Reshaping a nanobody against a pathogenicity island protein

The surface this nanobody covers is made mostly of beta strands, with hydrophobic and aromatic side chains set among polar and charged ones. It belongs to a pathogenicity island protein from Ureibacillus sinduriensis. All structures and binding outcomes here come from computation, and none has been measured.

The target sequence is: MEALEHDEMARVNGLLIGITGLLYTCSVNRNSAVYIELINNEWVAWSETYESHKRNKYIKSKTIASGSTFEYVLSKLKRYLENIKKNAFALKR

The starting nanobody is: EVQLVESGGGLVQAGESLRLSCAASGSTSPINLMGWYRQPPGKQREGVAAIIGTGTAFYAESVKGRFAISKANAKNTVYLQMNSLRPEDTAVYYCKVIVDMKEYWGQGTQVTVSS

Residues are numbered sequentially along each chain, not by an antibody scheme. The binder meets the target through its loops CDR1, CDR2 and CDR3 and part of its framework. Each variant is built on, and compared with, the current lead, meaning the best design so far.

Problem: What happens with tyrosine in place of Phe58, in the binder's CDR2?

Solution: The substitution is predicted to be neutral. Either ring rests against target Leu23 and Glu37, and the new hydroxyl adds a hydrogen bond to Glu37. That bond may only replace one to water. Phe58 stays.

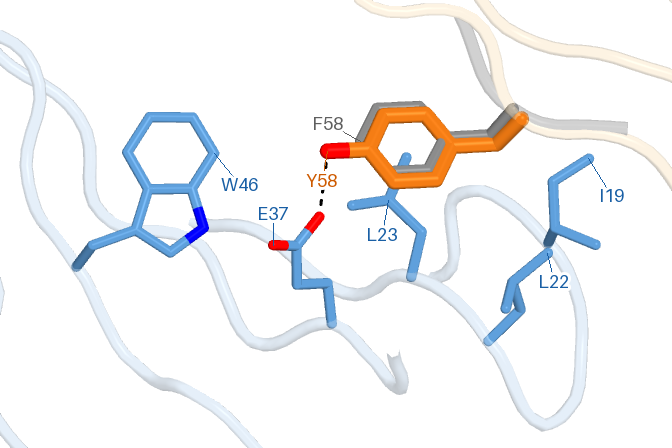
Tyrosine in place of Phe58 near target Leu23, Glu37 and Trp46, with the old side chain gray, the new one orange and the target's residues blue. These views use one predicted model apiece and draw its polar contacts as dashes; some don't hold up in repeat predictions, and the text doesn't count them.

Problem: How does aspartate fare in place of Thr54, also in CDR2?

Solution: Predicted affinity falls. Threonine hydrogen-bonds to target Glu48 and lies against it and Ile59. Aspartate makes a backbone hydrogen bond to Glu48, but loses Ile59 and brings negative charges together, a likely source of the penalty. Thr54 is kept.

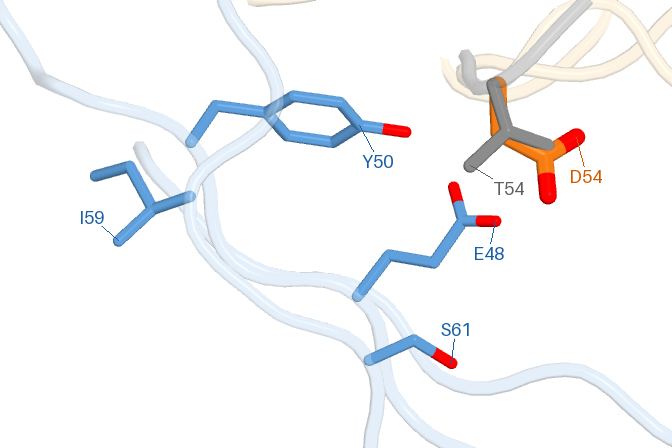
Aspartate in place of Thr54, with target Glu48 and Ile59.

Problem: What follows from glutamine in place of Asn32 in CDR1, together with tyrosine in place of Asp100 in CDR3?

Solution: The modelled interaction gets stronger. The longer glutamine keeps asparagine's contacts with target Ser27, Ala33 and Tyr35 and adds a hydrogen bond to Thr25. Tyrosine trades aspartate's backbone hydrogen bond to target Ser27 for contact across Ser27, Asn29 and Arg30. Either could contribute, and the pair goes forward as the current lead.

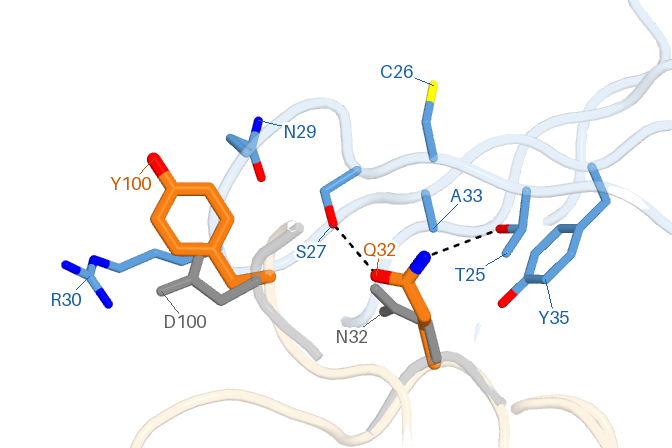
Glutamine in place of Asn32 and tyrosine in place of Asp100, with target Thr25, Ser27, Asn29 and Arg30.

Problem: What about glycine in place of Pro30, in CDR1?

Solution: Predicted affinity holds level. Proline leans on target Tyr50, whereas glycine makes no lasting contact, and binder Gln32 settles against target Ser27. The proline contact seems dispensable, but with no gain, Pro30 remains.

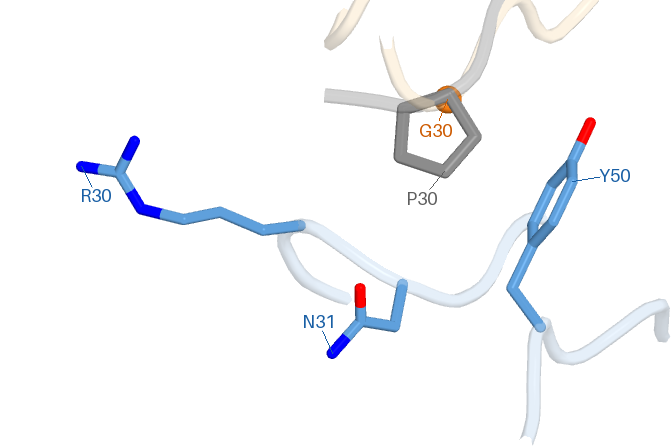
Glycine in place of Pro30, with target Arg30, Asn31 and Tyr50.

Problem: What does proline do in place of Gly53, in CDR2?

Solution: This substitution is predicted to be beneficial. Glycine only grazes the target, while the proline ring sits against target Tyr50. Elsewhere, binder Ser29 gains a hydrogen bond to target Arg30, and binder Ile31 loses its backbone bond to Tyr50. Proline pairs well with aromatic rings and restricts the backbone, and either property may help. This variant becomes the current lead.

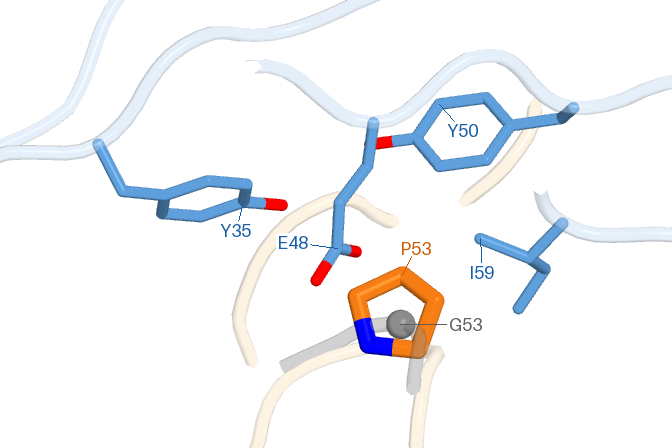
Proline in place of Gly53, with target Tyr35, Glu48, Tyr50 and Ile59.

Problem: Next door in CDR2, what comes of valine in place of Ile52?

Solution: Predicted affinity rises. Isoleucine touches target Tyr35 and Trp46, and the shorter valine touches Tyr35 and Glu48. Binder Ile31 recovers its backbone bond to target Tyr50, while binder Gln32 exchanges its bond to target Thr25 for bonds to the backbone of Asn29 and Ser32. A smaller side chain may let the neighboring loops seat better. Val52 joins the current lead.

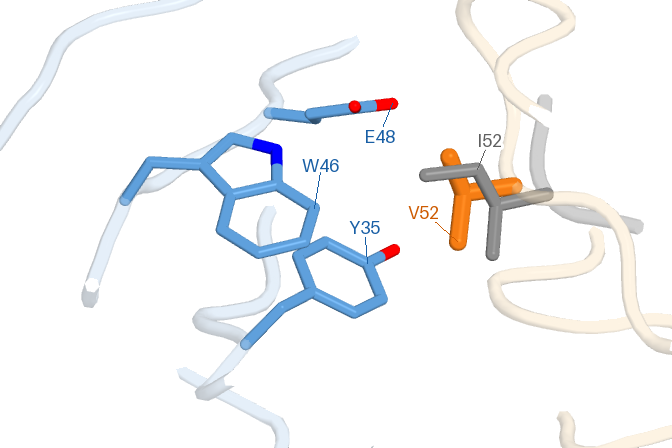
Valine in place of Ile52, with target Tyr35, Trp46 and Glu48.

Problem: How does the design respond to alanine in place of Ser29, in CDR1?

Solution: The modelled interaction is essentially unchanged. Alanine cannot make serine's hydrogen bond to target Arg30, though it still touches that residue. The bond appears to be worth little, and the current lead stands.

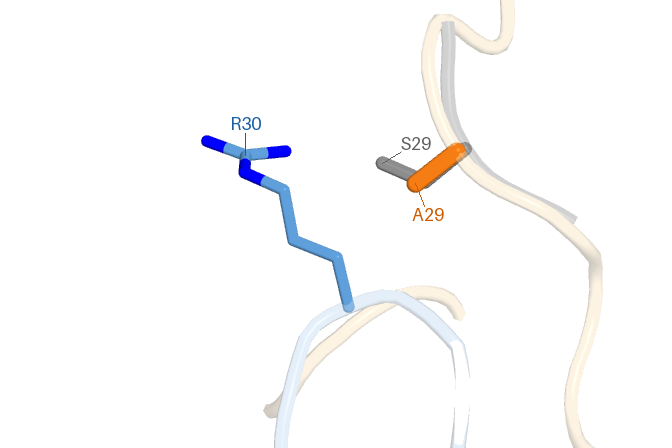
Alanine in place of Ser29, with target Arg30.

Problem: What results from aspartate in place of Gln32 in CDR1, with histidine in place of Met101 in CDR3?

Solution: Together they are predicted to be neutral. Aspartate keeps the contacts with target Ser27, Ala33 and Tyr35 but not the bonds to the backbone of Asn29 and Ser32. Histidine preserves methionine's contacts with target Leu16, Cys26 and Ser27 and adds hydrogen bonds to the backbone of Gly14 and Ser27. Binder Tyr100 slips off target Ser27. Gains and losses may cancel, and neither substitution is kept.

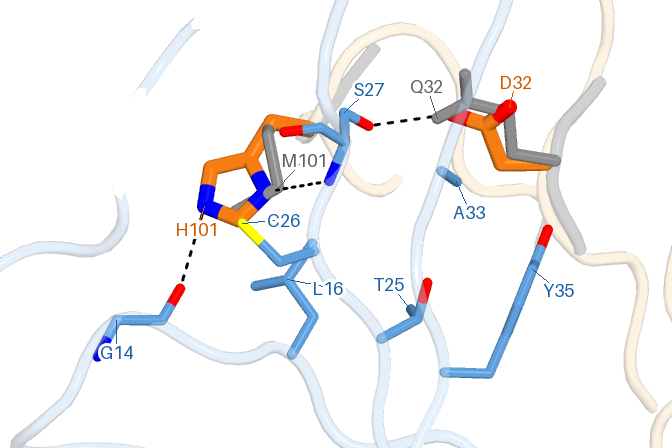
Aspartate in place of Gln32 and histidine in place of Met101, with target Gly14, Leu16, Ser27 and Tyr35.

Problem: And tyrosine in place of Ser29, in CDR1?

Solution: Predicted affinity hardly moves. Tyrosine hydrogen-bonds to target Arg30, as serine does, and also lies along it. Since both a small side chain and a large one are tolerated, this position seems to have room but little influence. Ser29 stays.

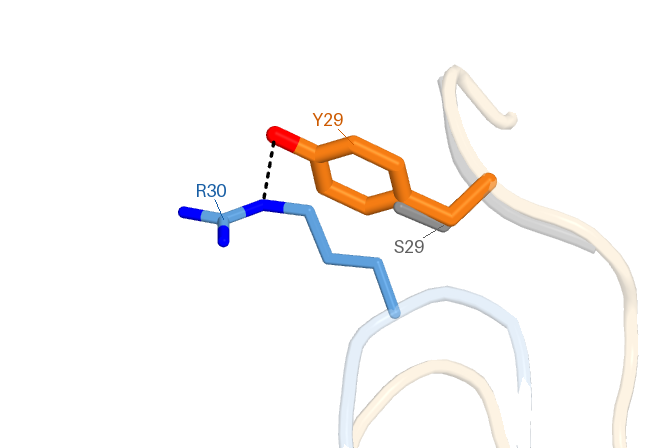
Tyrosine in place of Ser29, with target Arg30.

Problem: What is the effect of tyrosine in place of Glu103, in CDR3?

Solution: The modelled interaction gets much weaker. Both residues touch target Leu16, and tyrosine even adds a hydrogen bond to the backbone of Ile17. Binder Gln32 shifts from the backbone of target Asn29 and Ser32 to Thr25. These contacts do not explain so large a loss. Glutamate's charge or smaller bulk may matter, and it is retained.

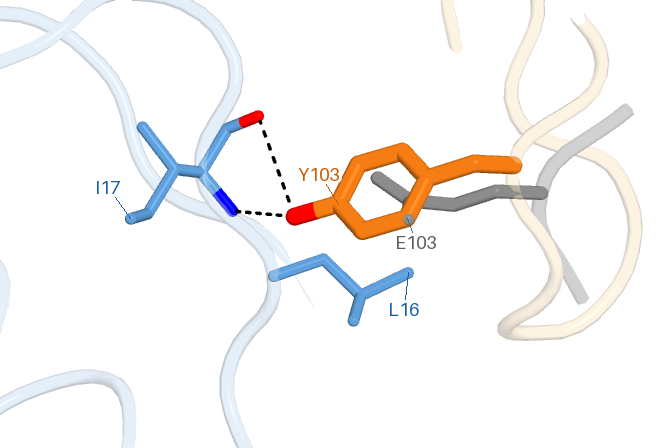
Tyrosine in place of Glu103, with target Leu16 and Ile17.

Problem: What happens with leucine in place of Phe58 in CDR2 and asparagine in place of Tyr100 in CDR3?

Solution: No real change in affinity is predicted. Leucine still meets target Leu23 and Glu37 but misses Trp46, which phenylalanine reaches in the current lead. Asparagine gives up tyrosine's spread over target Ser27, Asn29 and Arg30, only brushing Ser27. Binder Gln32 moves its hydrogen bonding to target Thr25. Neither ring seems essential, though the current lead keeps both.

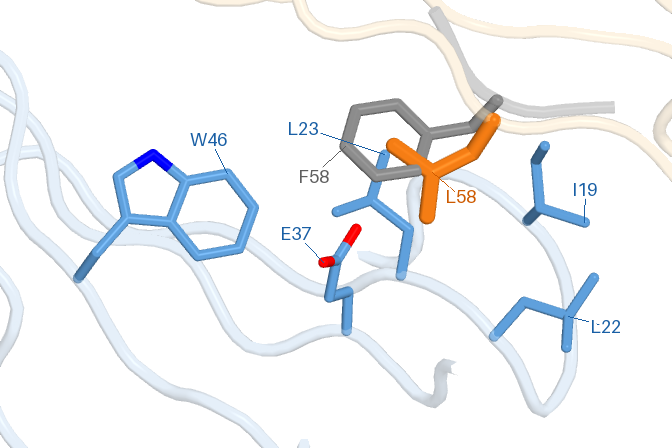
Leucine in place of Phe58, with target Leu23, Glu37 and Trp46.

Problem: Within CDR1, what comes of aspartate in place of Ser29 and lysine in place of Leu33?

Solution: Predicted affinity falls sharply. The binder adopts a different pose, in which aspartate has no stable contact and the bond to target Arg30 is gone. Leucine lies loosely by target Gly18, Leu23 and Thr25, whereas lysine ends up against Tyr50. A charge may be unwelcome on the largely nonpolar patch that leucine faces, but the substitutions are not tested separately. Both are dropped.

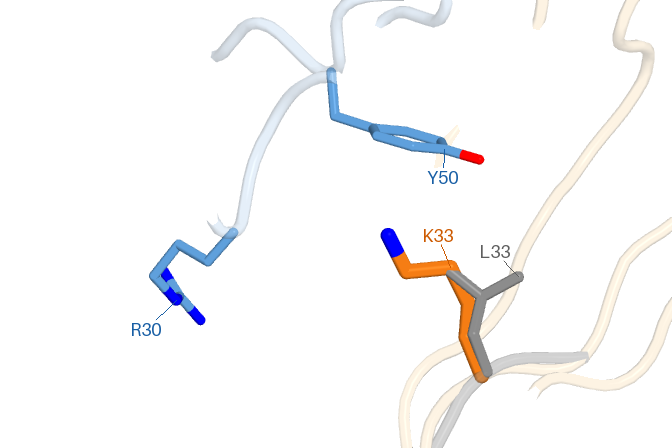
Lysine in place of Leu33, with the old binder laid onto the new pose and target Arg30 and Tyr50 drawn.

Problem: How does CDR3 take to arginine in place of both Tyr100 and Glu103?

Solution: The pair is predicted to be strongly deleterious. Binder Arg100 loses tyrosine's contacts and puts a positive charge near target Arg30, while binder Arg103 still touches target Leu16. Binder Gln32 again turns to target Thr25. Repulsion is plausible, but so is a cost of losing Glu103, given the result with tyrosine there. The current lead is unchanged.

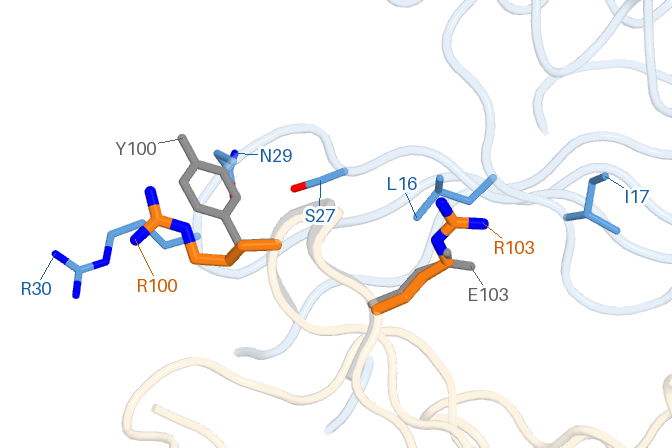
Arginine in place of Tyr100 and Glu103, with target Leu16, Asn29 and Arg30.

Problem: What does aspartate do in place of Phe58, in CDR2?

Solution: The modelled interaction stays about as strong. Aspartate loses the ring's contacts with target Leu23 and Trp46 and sits against the like-charged Glu37. The contacts do not explain this tolerance, but it agrees with the tyrosine and leucine variants in suggesting that the position contributes little. Phe58 remains.

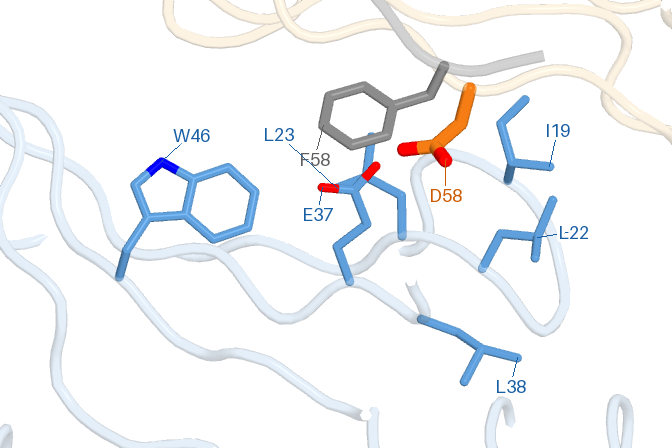
Aspartate in place of Phe58, with target Leu23, Glu37 and Trp46.

Problem: What follows from serine in place of Pro53, in CDR2?

Solution: Predicted affinity falls steeply. In the current lead, proline fits against target Tyr50 and Ile59. Serine keeps Tyr50 and hydrogen-bonds to it and Glu48, but loses Ile59. Binder Val52 gains contact with target Leu23 and Trp46, while binder Ile31 and Gln32 lose their bonds to target Tyr50 and to Asn29 and Ser32, respectively. The new polar contacts apparently cannot replace proline's shape and stiffness, so Pro53 stays.

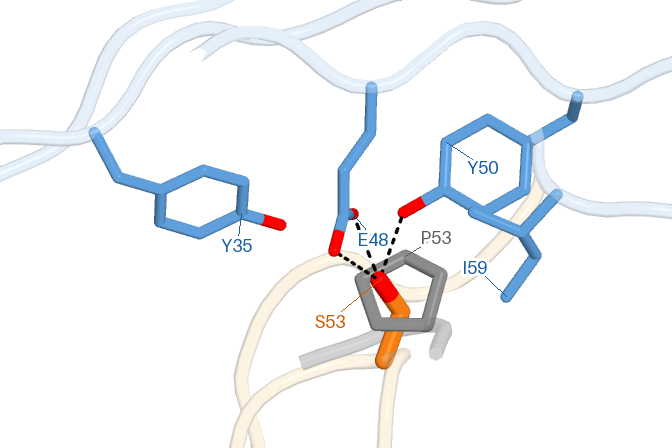
Serine in place of Pro53, with target Glu48, Tyr50 and Ile59.

Problem: In CDR3, what about aspartate in place of Tyr100 and glutamine in place of Met101?

Solution: The combination is predicted to be neutral. Aspartate only skims the residues that tyrosine covers. Glutamine, like methionine, touches target Leu16 and Cys26, and it hydrogen-bonds to the backbone of Gly14 and Ser27. Binder Thr28 gains a backbone bond to target Arg30, and binder Gln32 shifts to target Thr25. That shift accompanies neutral and deleterious variants alike, so it is a poor guide to outcome. Neither substitution is carried forward.

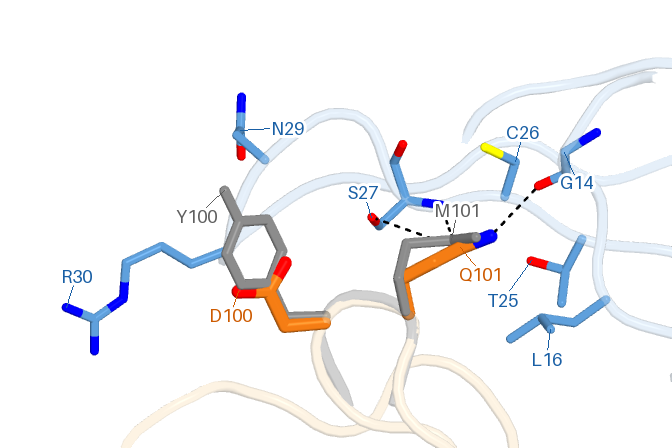
Aspartate in place of Tyr100 and glutamine in place of Met101, with target Gly14, Leu16, Ser27 and Arg30.

Problem: How does phenylalanine fare in place of Pro53, in CDR2?

Solution: A much weaker interaction is predicted. The larger ring still touches target Tyr50 but leaves Ile59 for Asn56 and Lys57. Binder Ile31 and Gln32 lose the same bonds as with serine. With glycine, serine and phenylalanine all behind proline, its compact, constrained ring probably matters more than hydrophobicity alone. Pro53 is retained.

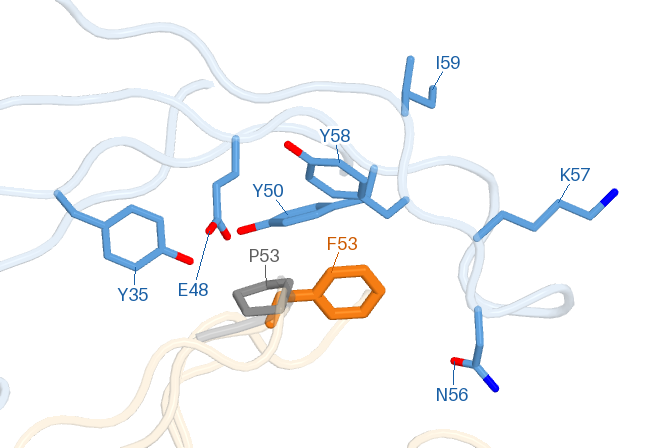
Phenylalanine in place of Pro53, with target Tyr50, Asn56, Lys57 and Ile59.

The best design overall carries Gln32, Val52, Pro53 and Tyr100. Its predicted affinity is far higher than that of the start, and its interface is modelled with confidence.

Its sequence is: EVQLVESGGGLVQAGESLRLSCAASGSTSPIQLMGWYRQPPGKQREGVAAIVPTGTAFYAESVKGRFAISKANAKNTVYLQMNSLRPEDTAVYYCKVIVYMKEYWGQGTQVTVSS

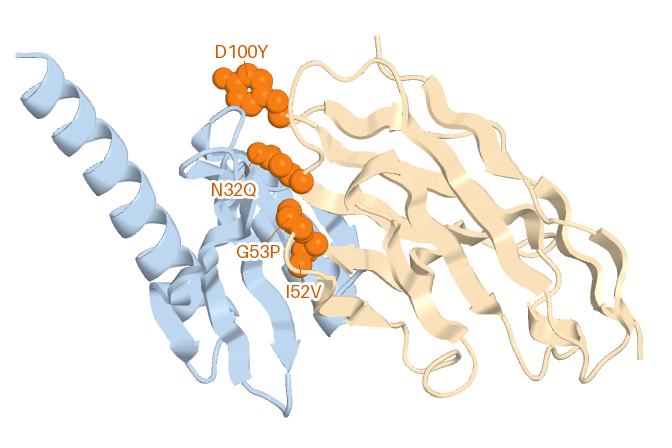
The whole final complex, with the target pale blue, the binder pale orange and the side chains that differ from the start as orange spheres.

What does this target want from a binder? The predictions favor a compact CDR2, with valine at 52 against target Tyr35, proline at 53 against target Tyr50 and Ile59, and uncharged threonine at 54 bonding to target Glu48. They also favor keeping glutamate at 103, beside target Leu16. Binder Gln32 and Tyr100, near target Ser27, help as a pair, though each can be replaced in some combinations. Binder Tyr37, Ala50, Lys96 and Ile98 meet the target strand from Leu16 to Ile19, but their preferences are untested. Binder positions 29, 30, 58 and 101 appear more permissive.

The predictions argue against serine or phenylalanine at binder position 53, aspartate at 54 and tyrosine at 103. They also disfavor pairing Asp29 with Lys33, or Arg100 with Arg103. An added hydrogen bond is no assurance of higher predicted affinity on this surface, where the fit of the loops seems to count for more.